The target was cytochrome c from Gammaproteobacteria.

Target sequence: MKTVMNSLMGLACVAMMSSPVWAGGDADAGKAKSQACASCHGADGNSPSPQFPNLAGQQRSYLLHALKAYKSGDRKNPLMAGMVAALTEEDMENLAAYFSAQSGLRDTASD

Starting binder: SLKEARERFISLLKKALETGEFDEQLDQIEVEASKTGSRKIMEALHEVEMVYKESPEKAKEIVDKKLP

In silico complex, binder last:
Amino acid sequence: MKTVMNSLMGLACVAMMSSPVWAGGDADAGKAKSQACASCHGADGNSPSPQFPNLAGQQRSYLLHALKAYKSGDRKNPLMAGMVAALTEEDMENLAAYFSAQSGLRDTASD
Amino acid sequence: SLKEARERFISLLKKALETGEFDEQLDQIEVEASKTGSRKIMEALHEVEMVYKESPEKAKEIVDKKLP
């Protein structure tokens, strides 16, 4: 029984301990957190305003990089710095996962 | 139009690199790049951003090669 119980418990523990390399966040959690972003960037990251960038479909690693840079002050923008000030690293990973999964970029030869 | 957005993006990026103002202008440059809707343009901007701090000359080479 010890060996069988260790195998069943070990399978669950191994799955939790052997987590794959994280690709960056939980898109569903990011969607829940994205409401504060929507007035400028659109609910799906396609901005309704010409003065704010579209986020939809951008690379997850770049979105995370940009959020961190605003939070740290490496990338200066008082509006974005205020928007990201209370976000945790987990929040930023989740937001990056959400917006990167949205439709908005094309592969075109003309570009 | 996409052509106009591309032209504005390239103009802003080249000017910022020439004047040494890339960090100051990045937000405006990204607005124009994102409005193109082009993955290739966004990837080129990100590549420039990643190398600019260490080698502004390499950043300019990327622009000349990928955004003629």
């Amino acid at each position: 029984m010890k060996t069988v119980m260790n195998s069943l418990m070990g399978l669950a523990c191994v799955a939790m301990m052997s987590s794959p390399v994280w690709a960056g966040g939980d898109a569903d959690a990011g969607k829940a957190k994205s409401q504060a972003c929507a007035s400028c960037h659109g609910a799906d990251g396609n901005s309704p305003s010409p003065q704010f960038p579209n986020l939809a479909g951008q690379q997850r690693s770049y979105l995370l990089h940009a959020l961190k840079a605003y939070k740290s002050g490496d990338r200066k923008n008082p509006l974005m710095a205020g928007m990201v000030a209370a976000l945790t690293e987990e929040d930023m990973e989740n937001l990056a996962a959400y917006f990167s999964a949205q439709s908005g970029l094309r592969d075109t030869a003309s570009d | 139009s996409l052509k106009e957005a591309r032209e504005r993006f390239i103009s802003l990026l080249k000017k910022a690199l020439e004047t040494g103002e890339f960090d100051e202008q990045l937000d405006q440059i990204e607005v124009e790049a994102s409005k193109t809707g082009s993955r290739k343009i966004m990837e080129a901007l990100h590549e420039v951003e990643m190398v600019y701090k260490e080698s502004p000359e390499k950043a300019k080479e990327i622009v000349d090669k990928k955004l003629p």

Every structure and outcome here was predicted by computer, and nothing was measured in the lab.

## Variant 1: L12I/G37K/H46Q

The binder first received L12->I/G37->K/H46->Q. L12 had no consistent target contact, loop residue G37 hydrogen-bonded backbone to backbone with target R106, and H46 in helix 3 rested on target Y62. Engineered into the starting design, these mutations loosened predicted binding and were dropped. The replacements kept those contacts, but binder K35 and R39 lost hydrogen bonds to the target's backbone. No single mutation could be blamed.

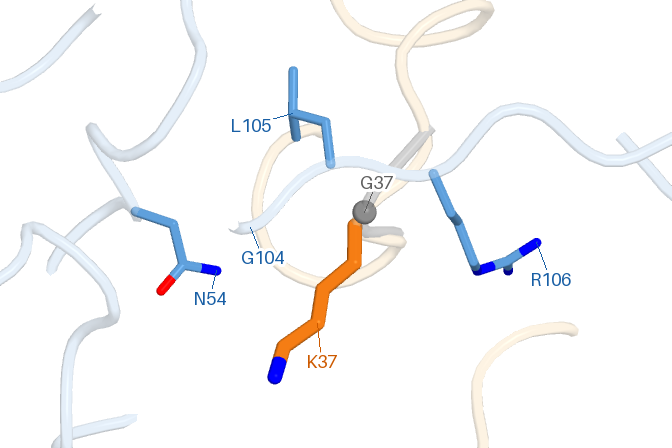
G37->K near target N54, G104, L105 and R106, with the old residue gray, the new orange and the target blue. Here and below, any dashes link polar atoms that lie close in one sampled model; the text follows the consensus of the predictions, so the two can differ.

## Variant 2: L2I

L2->I changed a helix 1 residue that only grazed target R106. The predicted interaction was essentially unaffected, and leucine stayed. Isoleucine, similarly nonpolar, made the same marginal contact.

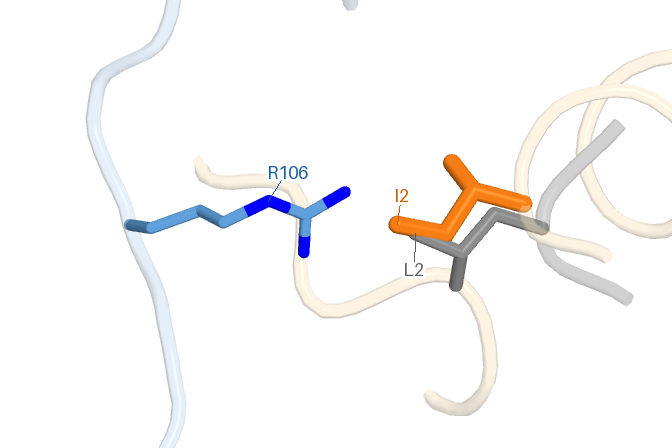
L2->I beside target R106.

## Variant 3: V31N/S34Y/M42T

Next came V31->N/S34->Y/M42->T. In helix 2, V31 lay against target Q51, F52 and P53, while S34 touched target P53 and hydrogen-bonded with N54. M42 in helix 3 met target Q58 and L105. Relative to the start, the variant was predicted to be a far poorer binder. N31 only brushed P53, Y34 lost the N54 hydrogen bonds, and T42 kept only L105. Lost packing and added bulk may both have contributed.

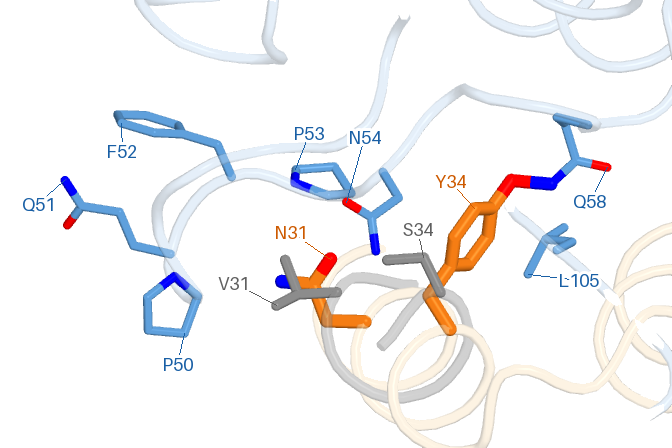
S34->Y/V31->N near target Q51, F52, P53, N54, Q58 and L105.

## Variant 4: L2P

L2->P again replaced the leucine skimming target R106. In the starting design, it roughly preserved predicted binding and was not kept. Proline made no lasting contact, and binder S38 lost its hydrogen bond to target D111, suggesting that neither interaction contributed much.

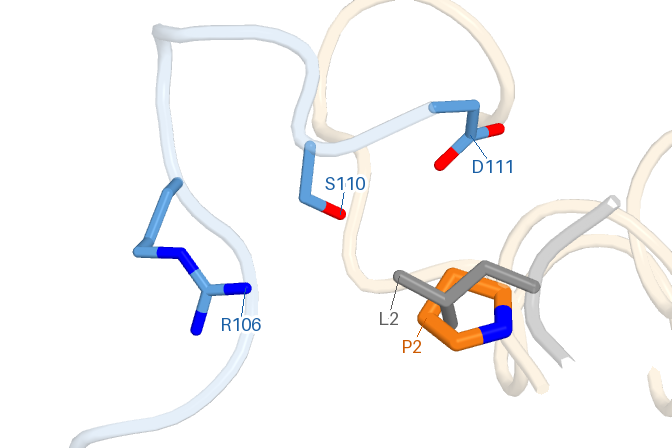
L2->P near target R106, S110 and D111.

## Variant 5: R39F

R39->F replaced a helix 3 arginine that hydrogen-bonded to the backbone of target L105 and R106 and formed a salt bridge with D107. The modelled interaction suffered compared with the start. Phenylalanine leaned on target Q59 and D107, which probably could not repay the lost polar bonds.

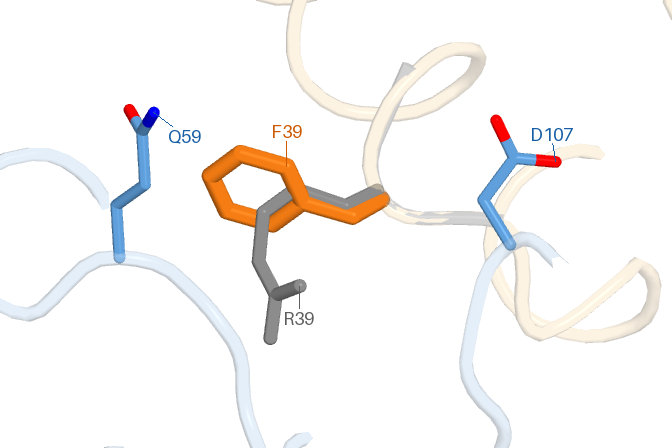
R39->F near target Q59 and D107, with the old binder overlaid on the new pose.

## Variant 6: L2E/G37R/H46F

L2->E/G37->R/H46->F revisited the two positions beside target R106 and the histidine on target Y62. Relative to the start, this made a far better predicted binder, which became the best design so far.

E2 formed a salt bridge with R106. R37 retained the backbone bond while hydrogen-bonding to target N46 and touching N54. F46 spread across target S61, Y62 and H65. Complementary charge, longer reach and broader aromatic packing were all plausible contributors, though this variant could not separate them.

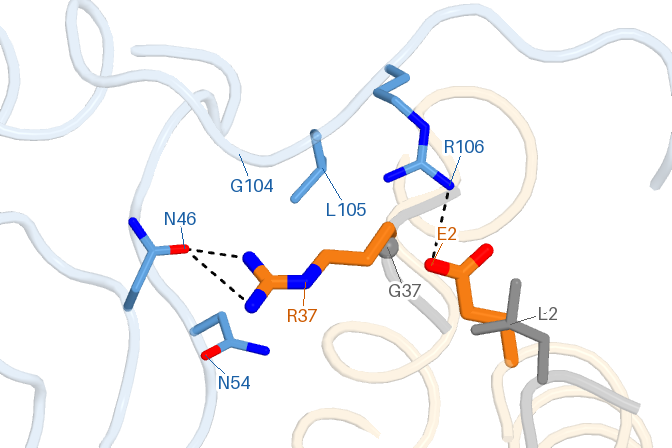
G37->R/L2->E near target N46, N54 and R106.

## Variant 7: K35Q

K35->Q altered a helix 2 lysine that touched target P50 and hydrogen-bonded to its backbone. Introduced into the best design so far, it left predicted binding about the same and was not adopted. Glutamine kept the hydrogen bond, so the positive charge seemed dispensable.

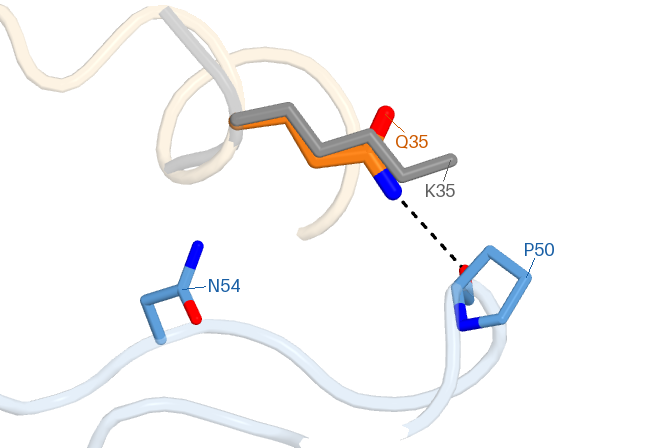
K35->Q beside target P50 and N54.

## Variant 8: E49D

E49->D shortened a helix 3 side chain that hydrogen-bonded to target H65. The predicted interaction suffered. Aspartate still reached H65, but binder R39 lost its bond to target L105, and binder M42 left target Y62. Holding H65 with a shorter side chain may have shifted the helix.

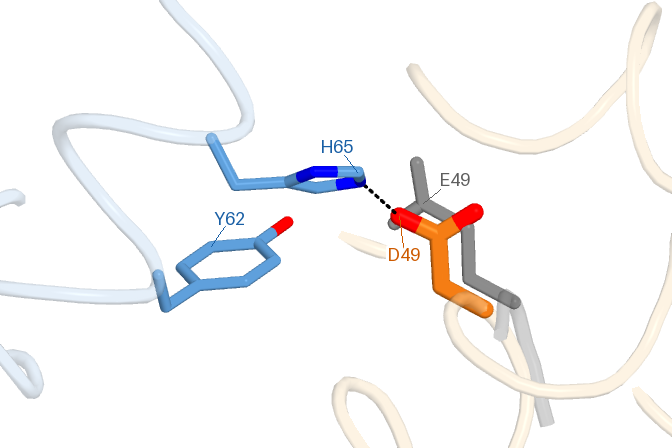
E49->D beside target Y62 and H65.

## Variant 9: E30L/K35F/E49T

E30->L/K35->F/E49->T changed three hydrogen-bonding residues. E30 in helix 2 bonded to target Y62 and paired with R75, while K35 and E49 engaged target P50 and H65, respectively. Against the best design so far, this was a much poorer predicted binder. L30 and F35 still packed against the target but lost their polar bonds, and T49 lost steady contact. Nonpolar contact apparently could not replace those bonds.

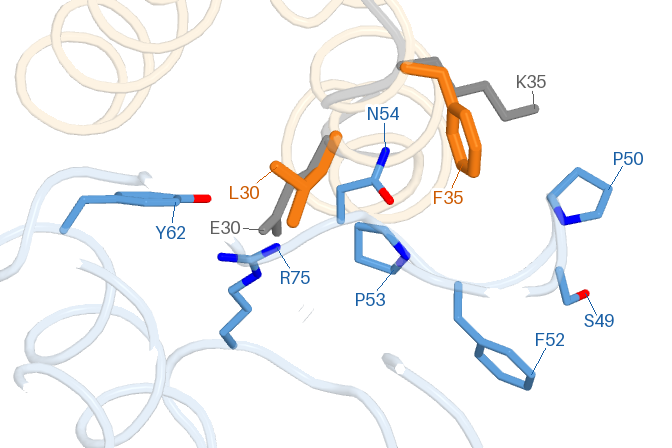
E30->L/K35->F near target P50, P53, N54, Y62 and R75.

## Variant 10: S34A

S34->A removed the hydroxyl that bonded to the backbone of target N54. Built into the best design so far, the mutation loosened predicted binding. Alanine kept its own backbone bond and the packing on target P53 and N54, pointing to the hydroxyl as the useful feature.

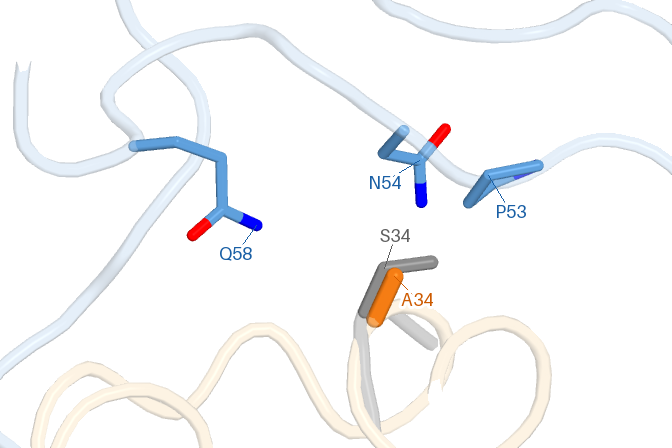
S34->A beside target P53, N54 and Q58.

## Variant 11: R39D

R39->D reversed the charge of the arginine that paired with target D107 and now bonded to the target backbone at G57, L105 and R106. The computed interaction suffered badly. Aspartate merely touched L105. It lost all those bonds and was probably repelled by D107 as well.

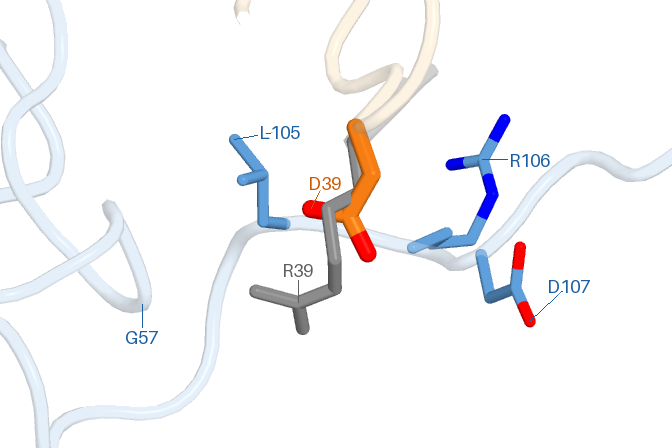
R39->D near target G57, L105, R106 and D107.

## Variant 12: D27Y/E30Y/S34Y

D27->Y/E30->Y/S34->Y put large rings along helix 2. D27 had hydrogen-bonded to target Y70 and N77, both acids had paired with target R75, and S34 had held target N54. Relative to the best design so far, the result was a far poorer predicted binder. Y27 and Y34 found backbone bonds at target Q51 and A56, but the original polar bonds vanished, and binder L26 and V31 lost packing. The rings probably disrupted the helix's close fit.

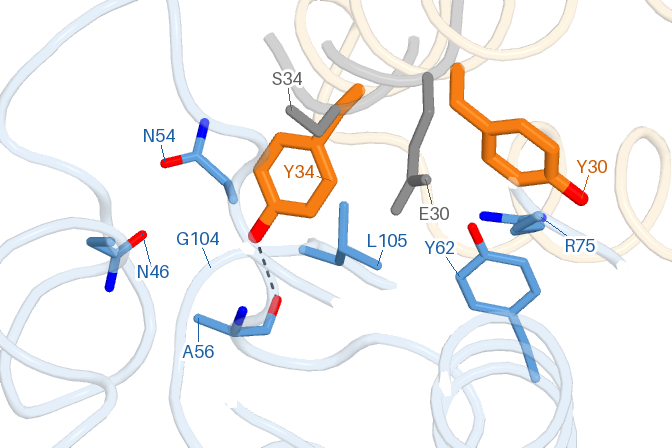
S34->Y/E30->Y near target N54, A56, Y62, R75 and L105.

## Variant 13: F46A

F46->A removed the ring lying across target S61, Y62 and H65. Placed in the best design so far, it greatly loosened predicted binding. Alanine reached only Y62, suggesting that the ring's broad coverage mattered in its own right.

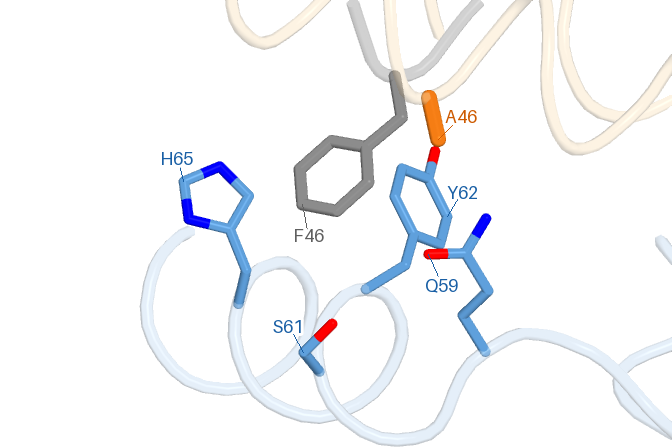
F46->A near target Q59, S61, Y62 and H65.

## Variant 14: F46V

F46->V put a branched side chain in place of the ring on that same patch. The predicted interaction suffered severely. Valine also touched only target Y62, so being hydrophobic was apparently insufficient without the ring's reach and flat face.

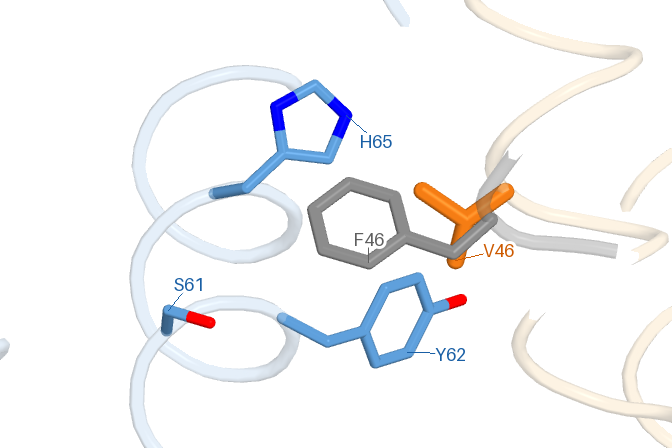
F46->V beside target S61, Y62 and H65.

## Variant 15: I41A

I41->A trimmed a helix 3 residue with no regular target contact. Relative to the best design so far, it made a better predicted binder and was carried forward. Alanine made no steady contact either, so the contacts did not explain the gain.

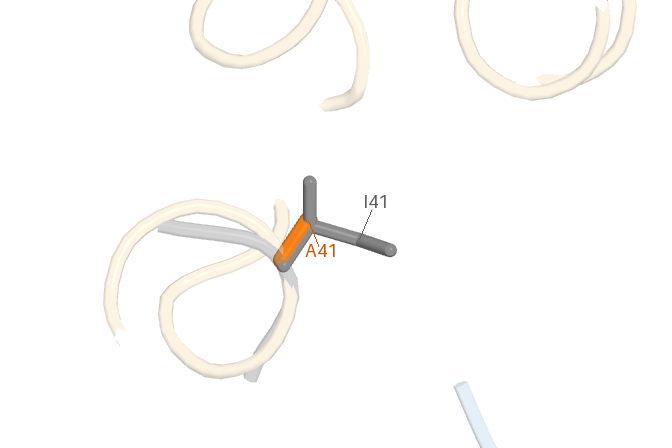
I41->A, with no target residue near enough to draw.

## Variant 16: R37E

R37->E reversed the charge of the loop residue bonded to target N46 and the R106 backbone. Engineered into the new best design, it sharply loosened predicted binding. Glutamate kept the backbone bond and gained a salt bridge with R106, but lost N46. With binder E2 already pairing with R106, another acid perhaps offered little in exchange.

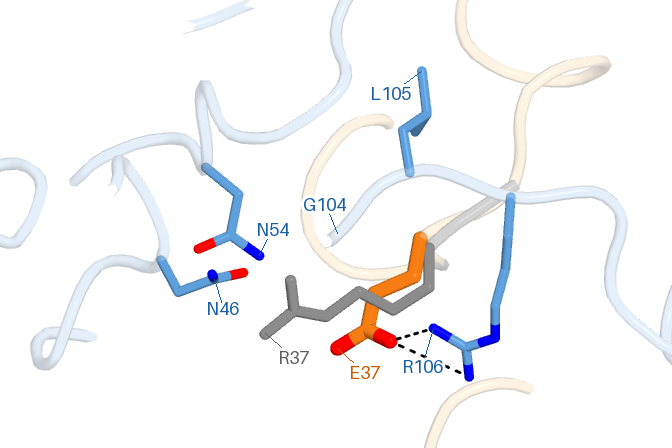
R37->E near target N46, N54 and R106.

## Variant 17: E2R/L26Q/M42I

E2->R/L26->Q/M42->I replaced the acid paired with target R106, a helix 2 leucine against target R75, and the methionine touching target Q58, Y62 and L105. The modelled interaction suffered greatly. R2 brought positive charge close to R106, Q26 still touched R75, and I42 lost Y62. Repulsion and reduced packing were both possible causes.

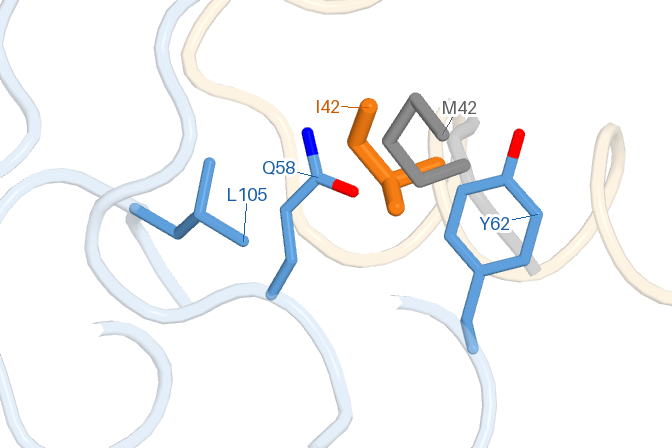
M42->I beside target Q58, Y62 and L105.

## The best design and what the target wants

The best design overall carried L2->E/G37->R/I41->A/H46->F and was predicted to bind far better than the start, with a confidently modelled interface.

Final binder: SEKEARERFISLLKKALETGEFDEQLDQIEVEASKTRSRKAMEALFEVEMVYKESPEKAKEIVDKKLP

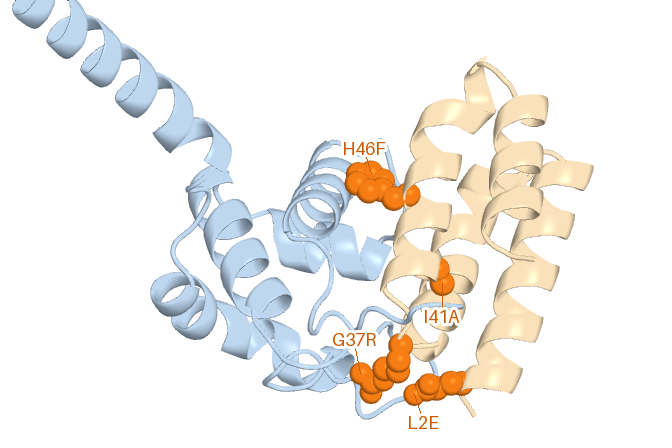
The final complex, with the target pale blue, the binder pale orange and the mutated side chains as orange spheres.

The predictions most clearly favored four binder residues: phenylalanine at 46 against target Y62 and H65, arginine at 39 for target D107 and the neighboring backbone, arginine at 37 reaching target N46, and serine at 34 bonding to target N54. They also preferred glutamate over aspartate at 49 and, for unclear reasons, alanine over isoleucine at 41. Position 35 accepted lysine or glutamine.

With less certainty, because these positions gave their evidence in combined mutations, the predictions favored acids at 27 and 30 around target R75, an acid at 2 beside target R106, and nonpolar packing from binder V31 and M42. They disfavored acids at 37 or 39, small side chains at 46, and bulky rings in place of helix 2's polar contacts.